The target is Biogenesis of lysosome-related organelles complex 1 subunit 7, from Chironomidae.

Target sequence: MSDNSSVTSIDDDNTENFVENPTRELLAEGFLGFFSPIVENLDSKVKQAQLVQLNINAQLDIISAVIKDQINRQNKLDSSKLDNALRTLNIIKSKVTVVTNVLQTAQDRLQLLNQKVEASKQAQQRNNE

Starting minibinder, the first template: MKKKLSKKERRRERRRKYRALKYYAPKFAEAMATLDKNGPPAEDIVKAVDYAEKAFETYLELQ

In silico complex, binder last:
Amino acid sequence: MSDNSSVTSIDDDNTENFVENPTRELLAEGFLGFFSPIVENLDSKVKQAQLVQLNINAQLDIISAVIKDQINRQNKLDSSKLDNALRTLNIIKSKVTVVTNVLQTAQDRLQLLNQKVEASKQAQQRNNE
Amino acid sequence: MKKKLSKKERRRERRRKYRALKYYAPKFAEAMATLDKNGPPAEDIVKAVDYAEKAFETYLELQ
Repeated sequence: MSDNSSVTSIDDDNTENFVENPTRELLAEGFLGFFSPIVENLDSKVKQAQLVQLNINAQLDIISAVIKDQINRQNKLDSSKLDNALRTLNIIKSKVTVVTNVLQTAQDRLQLLNQKVEASKQAQQRNNE
Repeated sequence: MKKKLSKKERRRERRRKYRALKYYAPKFAEAMATLDKNGPPAEDIVKAVDYAEKAFETYLELQ
């Protein structure tokens, strides 16, 4: 029978040493302490990104209003560059909307994850008492 | 008492899940380091959420 760390698949009560596994239950016990602060940082990053999208939308609305006003003043002459700029801005606004929706979904996923993390932390605290 | 699997199958399943956690938890941390450096583009946020979910789900299965 081979003595290497490979699984012989029939091994009954012998504990196999896989890579870096002498403390898997200690790792599991420490996971929430490692994980929870990182999720809080991620939540902050999502909120920061949502605020950036709101600011971009506000700036795009201001720029679009200026361009629309300029087009109205020049409708008999050359407005093709302004029309093209407005078309480009509308494309950018569509992309910002997609990003806003993606961020909302990410925030919803994190909200559910945070609920599960809190439930796990409370369950772990009861076991430690 | 959850004894639906044999002892060998439970050990094999726990080893697989432990390997997954050793993969996903560092990947989540790496994704967060990228967010701290580059600001938070939505694609990097989604990736970090994906890894966070996988790491936590794997942790729950090990409990």

All structures and outcomes here are computed rather than measured, and real binding may differ.

Problem: Would the binder be predicted to bind better or worse after A42V?

Solution: Worse. Ala42, in the binder's second helix, only grazes target Val99, Val102 and Leu103, whereas valine packs against all three. The added contact does not explain the loss, though a branched side chain may suit the helix less well.

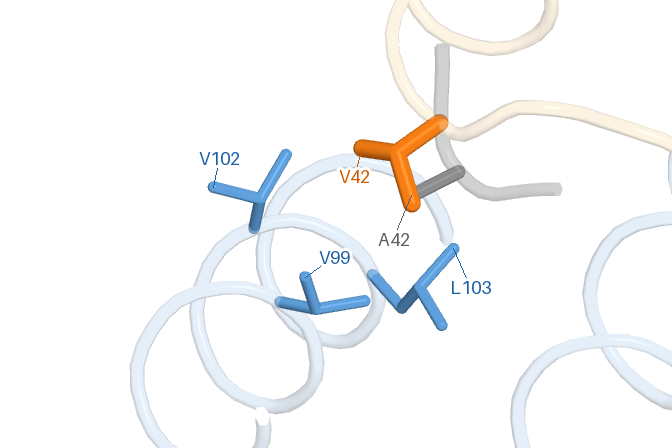
A42V beside target Val99, Val102 and Leu103, with the old side chain gray, the new one orange and target residues blue. Only one of the repeated predictions is pictured each time, with dashes for its possible hydrogen bonds; the description keeps to bonds found in a majority of the models.

Problem: Is the K22Y/V46F variant expected to be a stronger binder than the template?

Solution: No, weaker. Binder Lys22, in the first helix, has no steady target contact, and Val46, in the second, brushes target Val102 and Arg109. With both aromatic rings added, the binder cannot be placed reliably, and neither edit can be singled out.

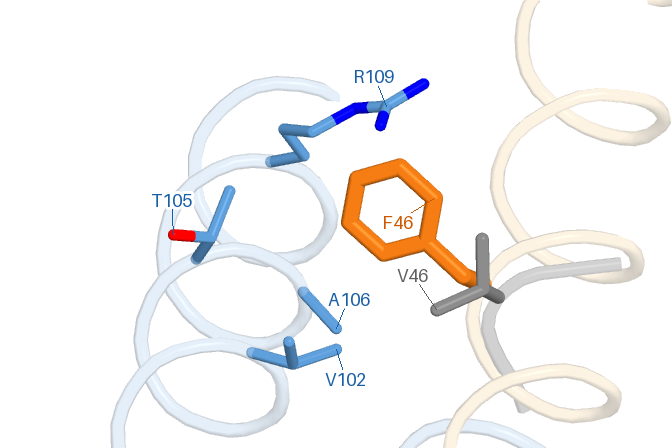
V46F near target Val102 and Arg109.

Problem: Which better describes the Y59F/Q63L variant: a stronger predicted binder than the template, or a weaker one?

Solution: A stronger one, and it becomes the template. Binder Phe59, in the second helix, keeps tyrosine's contacts with target Ala28, Phe31 and Leu32 and adds Leu27. At the binder's tail, Gln63 only skims target Ala28, while Leu63 rests against target Arg24 and hydrogen-bonds to it through the backbone. Elsewhere, binder Ala25 and Ala29 gain target Phe34, and binder Leu62 replaces Tyr18 against target Leu27. Shedding polar groups plausibly suits this greasy patch, but the two edits' shares are unknown.

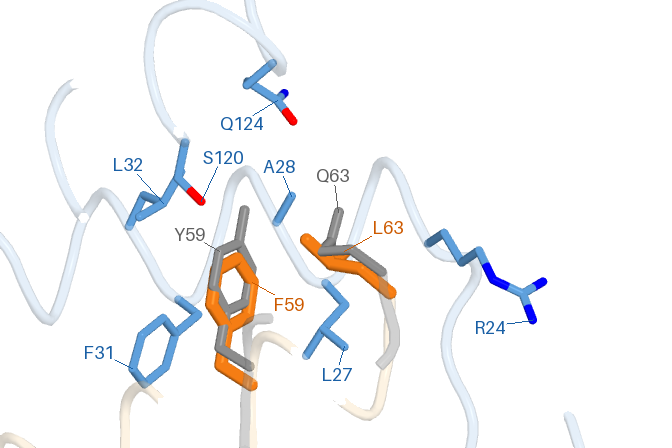
Y59F/Q63L with target Arg24, Leu27, Ala28, Phe31 and Leu32.

Problem: Would modelled binding be better or worse after R14I/F28L?

Solution: Much worse, with no dependable binding arrangement. In the template's first helix, Arg14 hydrogen-bonds to target Asn21 and the Pro22 backbone, despite lying near the like-charged target Arg24. Binder Phe28 nestles among target Phe35, Ile38, Val39 and Leu42. Losing those bonds and the large ring may outweigh any relief from repulsion.

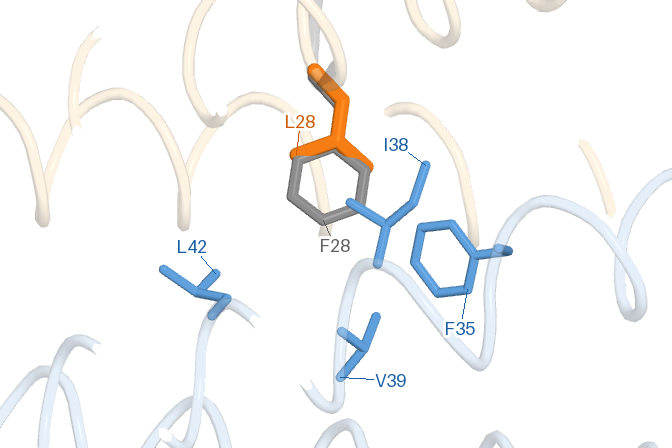
F28L, laid onto the template's pose, with target Phe35, Ile38, Val39 and Leu42.

Problem: Is the D50F/E53H variant predicted to bind more strongly than the template?

Solution: No, far more weakly. Binder Asp50 and Glu53, in the second helix, both form salt bridges with target Arg109. Neither replacement offers a negative charge, which may be why the variant finds no clear seat on the target.

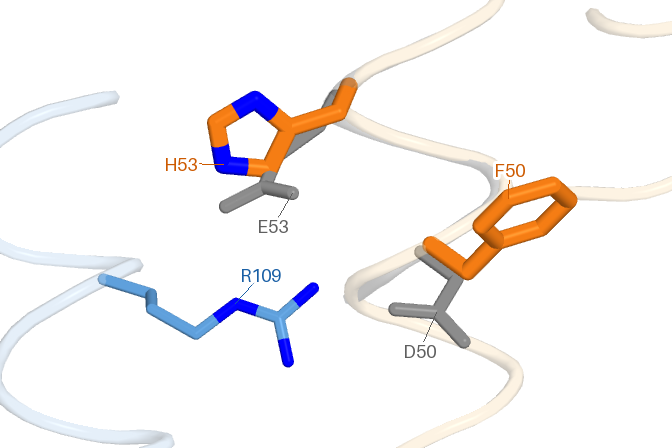
D50F/E53H, laid onto the template's pose, with target Arg109.

Problem: Is R15Q/A25L better described as a stronger or a weaker binder in the prediction?

Solution: A much weaker one. In the binder's first helix, Gln15 loses arginine's faint contact with target Glu16. Binder Leu25 reaches target Phe31, Phe34 and Phe35, where alanine meets only Phe34. However, binder Leu21 and Ala55 lose target Phe31, and binder Ala29 loses target Phe34, suggesting that the extra bulk props the surfaces apart.

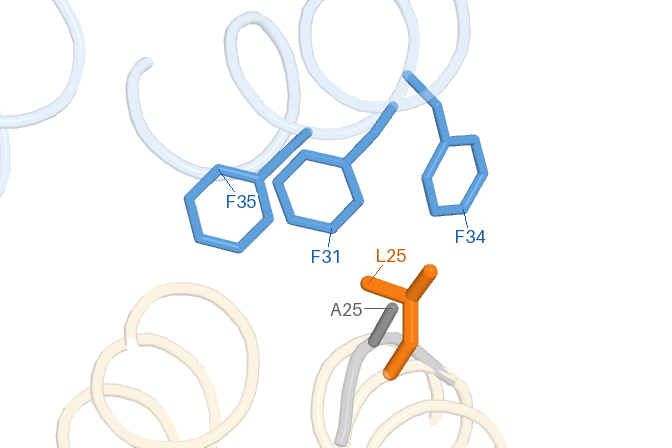
A25L with target Phe31, Phe34 and Phe35.

Problem: Should we expect better or worse binding after F56Y/F59M?

Solution: Far worse, and the binder's placement becomes uncertain. In the template's second helix, Phe56 lies against target Phe35, Leu113, Lys116, Val117 and Ser120, while Phe59 covers the patch around target Phe31. An added hydroxyl may be costly to bury, and flexible methionine may fill a ring's space poorly.

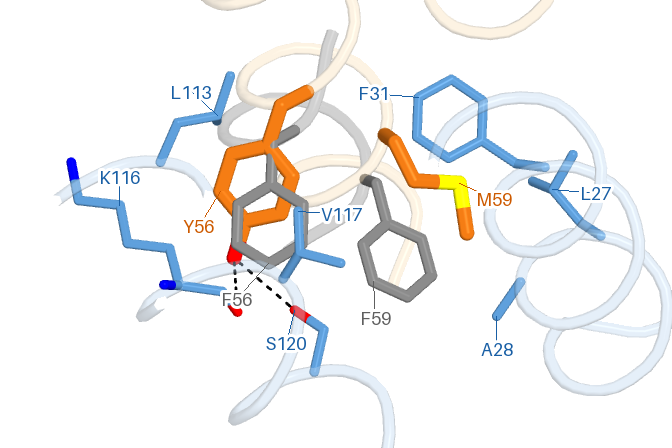
F56Y/F59M with target Leu27, Phe31, Leu113 and Val117.

Problem: Is the I45F/E53Y variant computed to be a stronger binder than the template?

Solution: No, much weaker. In the binder's second helix, Ile45 contacts target Val46, and phenylalanine adds target Lys45, Ala49 and Leu103. Binder Tyr53 trades the salt bridge to target Arg109 for packing against Leu113 and Lys116. Some contacts form elsewhere, but binder Leu21, Ala25 and Phe28 lose target Phe31, Phe34 and Val39, respectively. The missing charge or a disturbed first helix could be responsible.

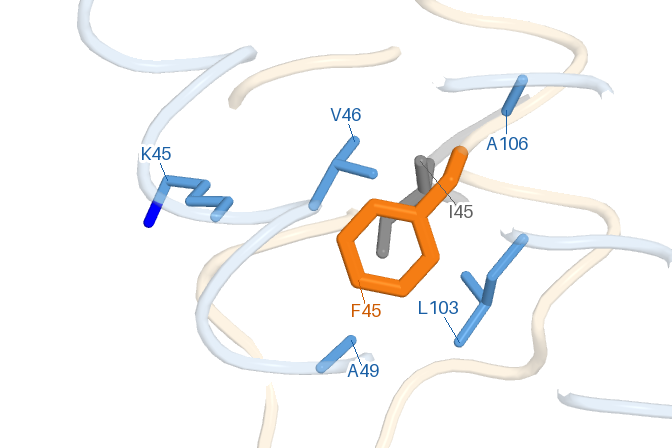
I45F with target Lys45, Val46, Ala49 and Leu103.

Problem: Which fits the E53L/F56P variant: stronger predicted binding than the template, or weaker?

Solution: Far weaker, with no trustworthy model of the complex. The binder gives up both a salt bridge to target Arg109 and the ring spanning target Phe35 and Leu113. Proline may also distort the second helix.

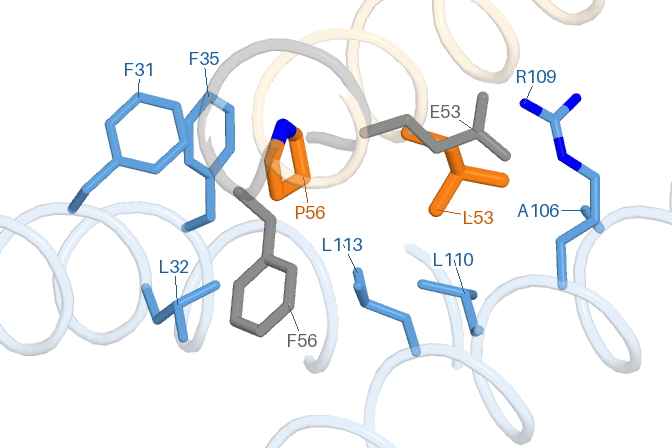
E53L/F56P with target Phe35, Arg109 and Leu113.

Problem: Would the binder be expected to bind better or worse after F56R/L63Q?

Solution: Much worse, and where it would sit is unclear. Binder Arg56 brings a positive charge to a largely hydrophobic site beside target Lys116, probably a poor match. The tail also reverts to glutamine, giving up the leucine that leans on target Arg24.

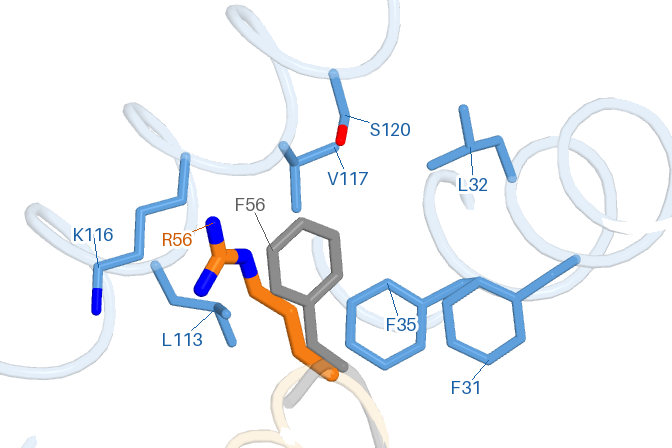
F56R, laid onto the template's pose, with target Phe35, Leu113, Lys116 and Val117.

Problem: Is the R12E/A29V variant a stronger predicted binder than the template?

Solution: Yes, stronger, and both first-helix edits are carried forward. Binder position 12 has no steady target contact before or after, position 29 stays against target Phe34, and binder Ala55 loses target Phe31. These contacts do not explain the gain. Valine may cover the ring more fully, or glutamate may ease repulsion within an arginine-rich stretch of the binder.

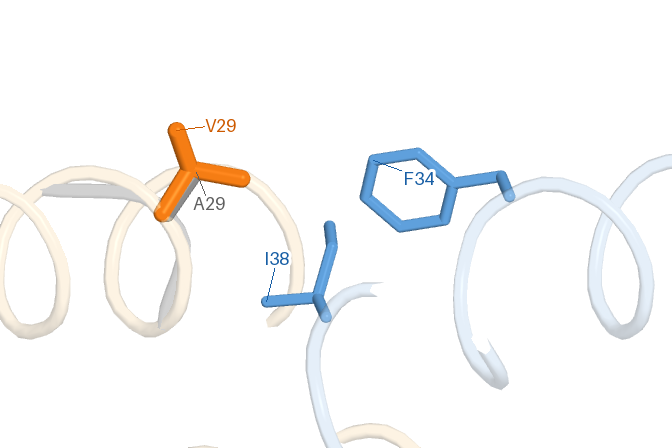
A29V with target Phe34 and Ile38, the old binder laid onto the new pose.

Problem: Is K3P/R10Y modelled as a stronger binder than the template, or a weaker one?

Solution: A weaker one. Binder position 3, in the opening loop, makes no lasting target contact either way. In the first helix, Tyr10 grazes target Arg24, where Arg10 has no steady partner, and binder Met32 gains target Lys45. Nothing in these contacts accounts for the decline.

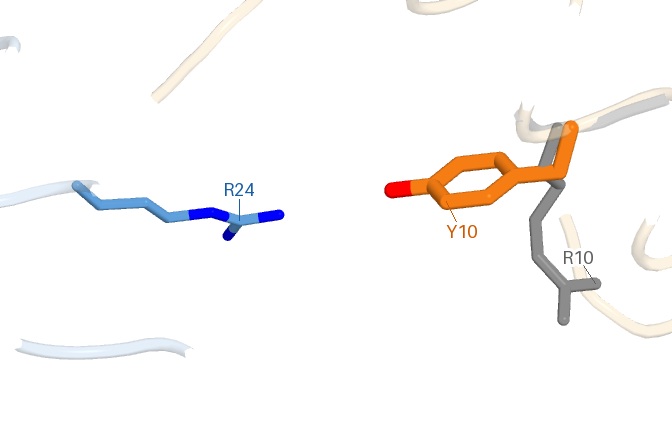
R10Y with target Arg24, the old binder laid onto the new pose.

Problem: Would predicted binding be better or worse after P40N?

Solution: Better, and this variant becomes the template. Pro40, in the loop between the binder's helices, lightly touches target Lys45 and Ala49. Asparagine settles against that lysine, although binder Val49 loses target Leu42. A more flexible, polar loop may fit this edge of the interface better.

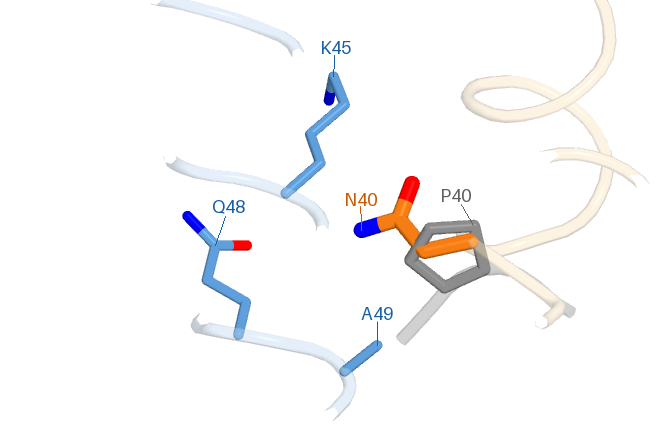
P40N with target Lys45, Gln48 and Ala49.

Problem: Is the L21K variant expected to bind more strongly than the template?

Solution: No, more weakly. Leu21, in the binder's first helix, packs against target Phe31, whereas lysine only skims target Leu27 and Phe31. This lone edit suggests that the patch prefers a hydrophobic partner to a charged one.

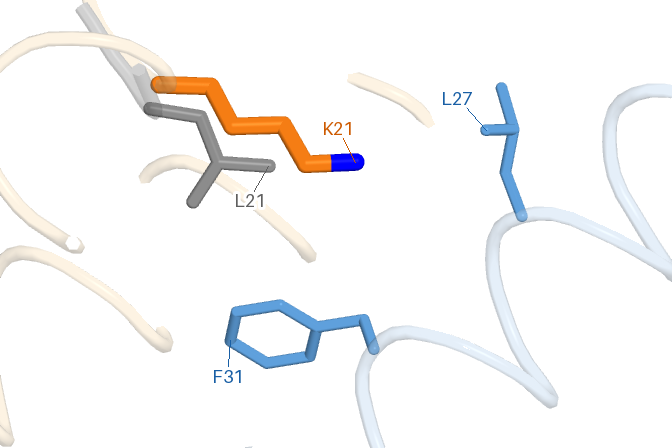
L21K with target Leu27 and Phe31.

Problem: Which better describes the D36Q variant: a stronger predicted binder, or a weaker one?

Solution: Neither; it is about equivalent, and the template stays. Asp36, in the binder's first helix, forms a salt bridge with target Lys45, which glutamine scarcely reaches. A new hydrogen bond from binder Asn40 to target Gln48 may compensate, or the bridge may contribute little.

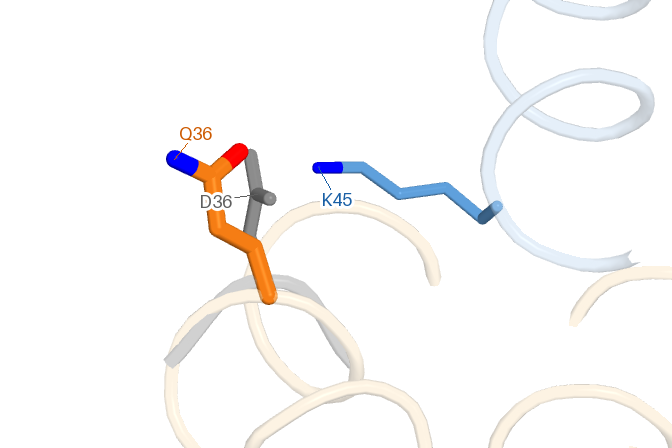
D36Q with target Lys45, the old binder laid onto the new pose.

Problem: Would computed binding be better or worse after I45A/A48L?

Solution: Far worse, with no convincing fit to the target. In the template's second helix, Ile45 meets target Val46 and Ala48 meets target Leu42. Shrinking one side chain may leave a gap, while enlarging the other may crowd a close contact.

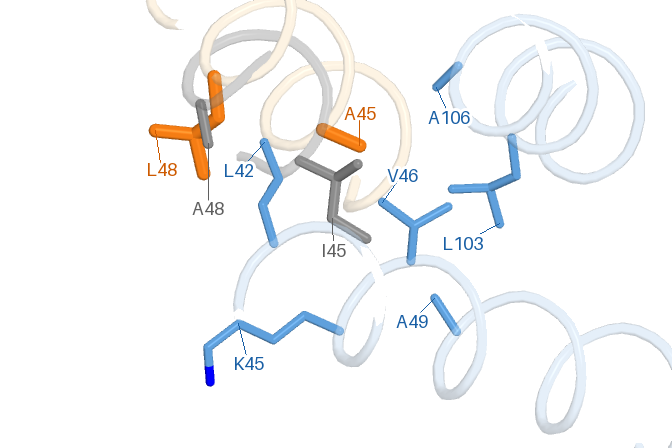
I45A/A48L with target Leu42 and Val46.

Problem: Is the V49A/F59S variant predicted to be a stronger binder than the template?

Solution: No, far weaker, and its position on the target is unresolved. In the binder's second helix, Val49 lies against target Arg109 and Leu110, and Phe59 against target Leu27, Ala28, Phe31 and Leu32. Both edits remove hydrophobic surface, probably leaving these patches poorly covered.

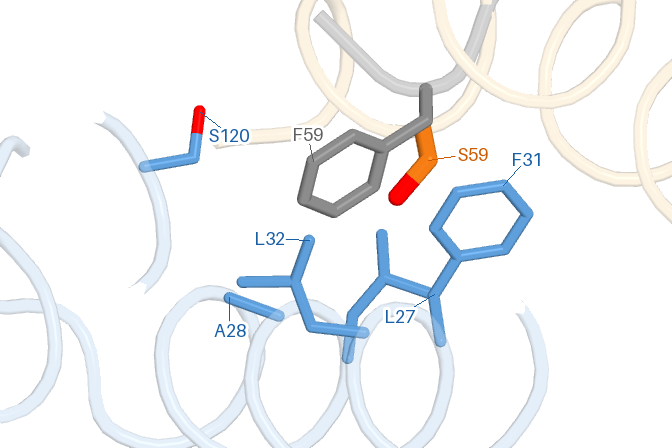
F59S, laid onto the template's pose, with target Leu27, Ala28, Phe31 and Leu32.

The best design carries R12E/A29V/P40N/Y59F/Q63L. It has a confidently modelled interface and is predicted to bind far better than the start.

Final sequence: MKKKLSKKERREERRRKYRALKYYAPKFVEAMATLDKNGNPAEDIVKAVDYAEKAFETFLELL

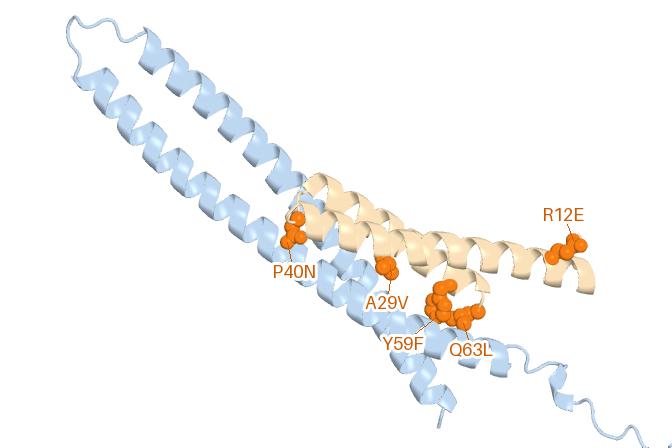
The whole final complex, with the target pale blue, the binder pale orange and side chains that differ from the start as orange spheres.

The predictions favor a binder with a closely fitted hydrophobic face. Binder Phe28, Phe56 and Phe59 make the broadest contacts, supported by Leu21, Met32, Ile45 and Val49. Acidic side chains at binder positions 50 and 53 pair with target Arg109, while the salt bridge to target Lys45 appears replaceable. Asparagine is favored over proline at binder position 40, and Val29, Phe59 and Leu63 each belong to a favorable pair of edits.

The predictions disfavor lysine at binder position 21 and valine at 42. Less directly, since the evidence comes from paired edits, they argue against replacing the three phenylalanines, removing the acids facing target Arg109, or enlarging binder Ala25, Ile45 or Ala48, even where extra bulk adds contacts.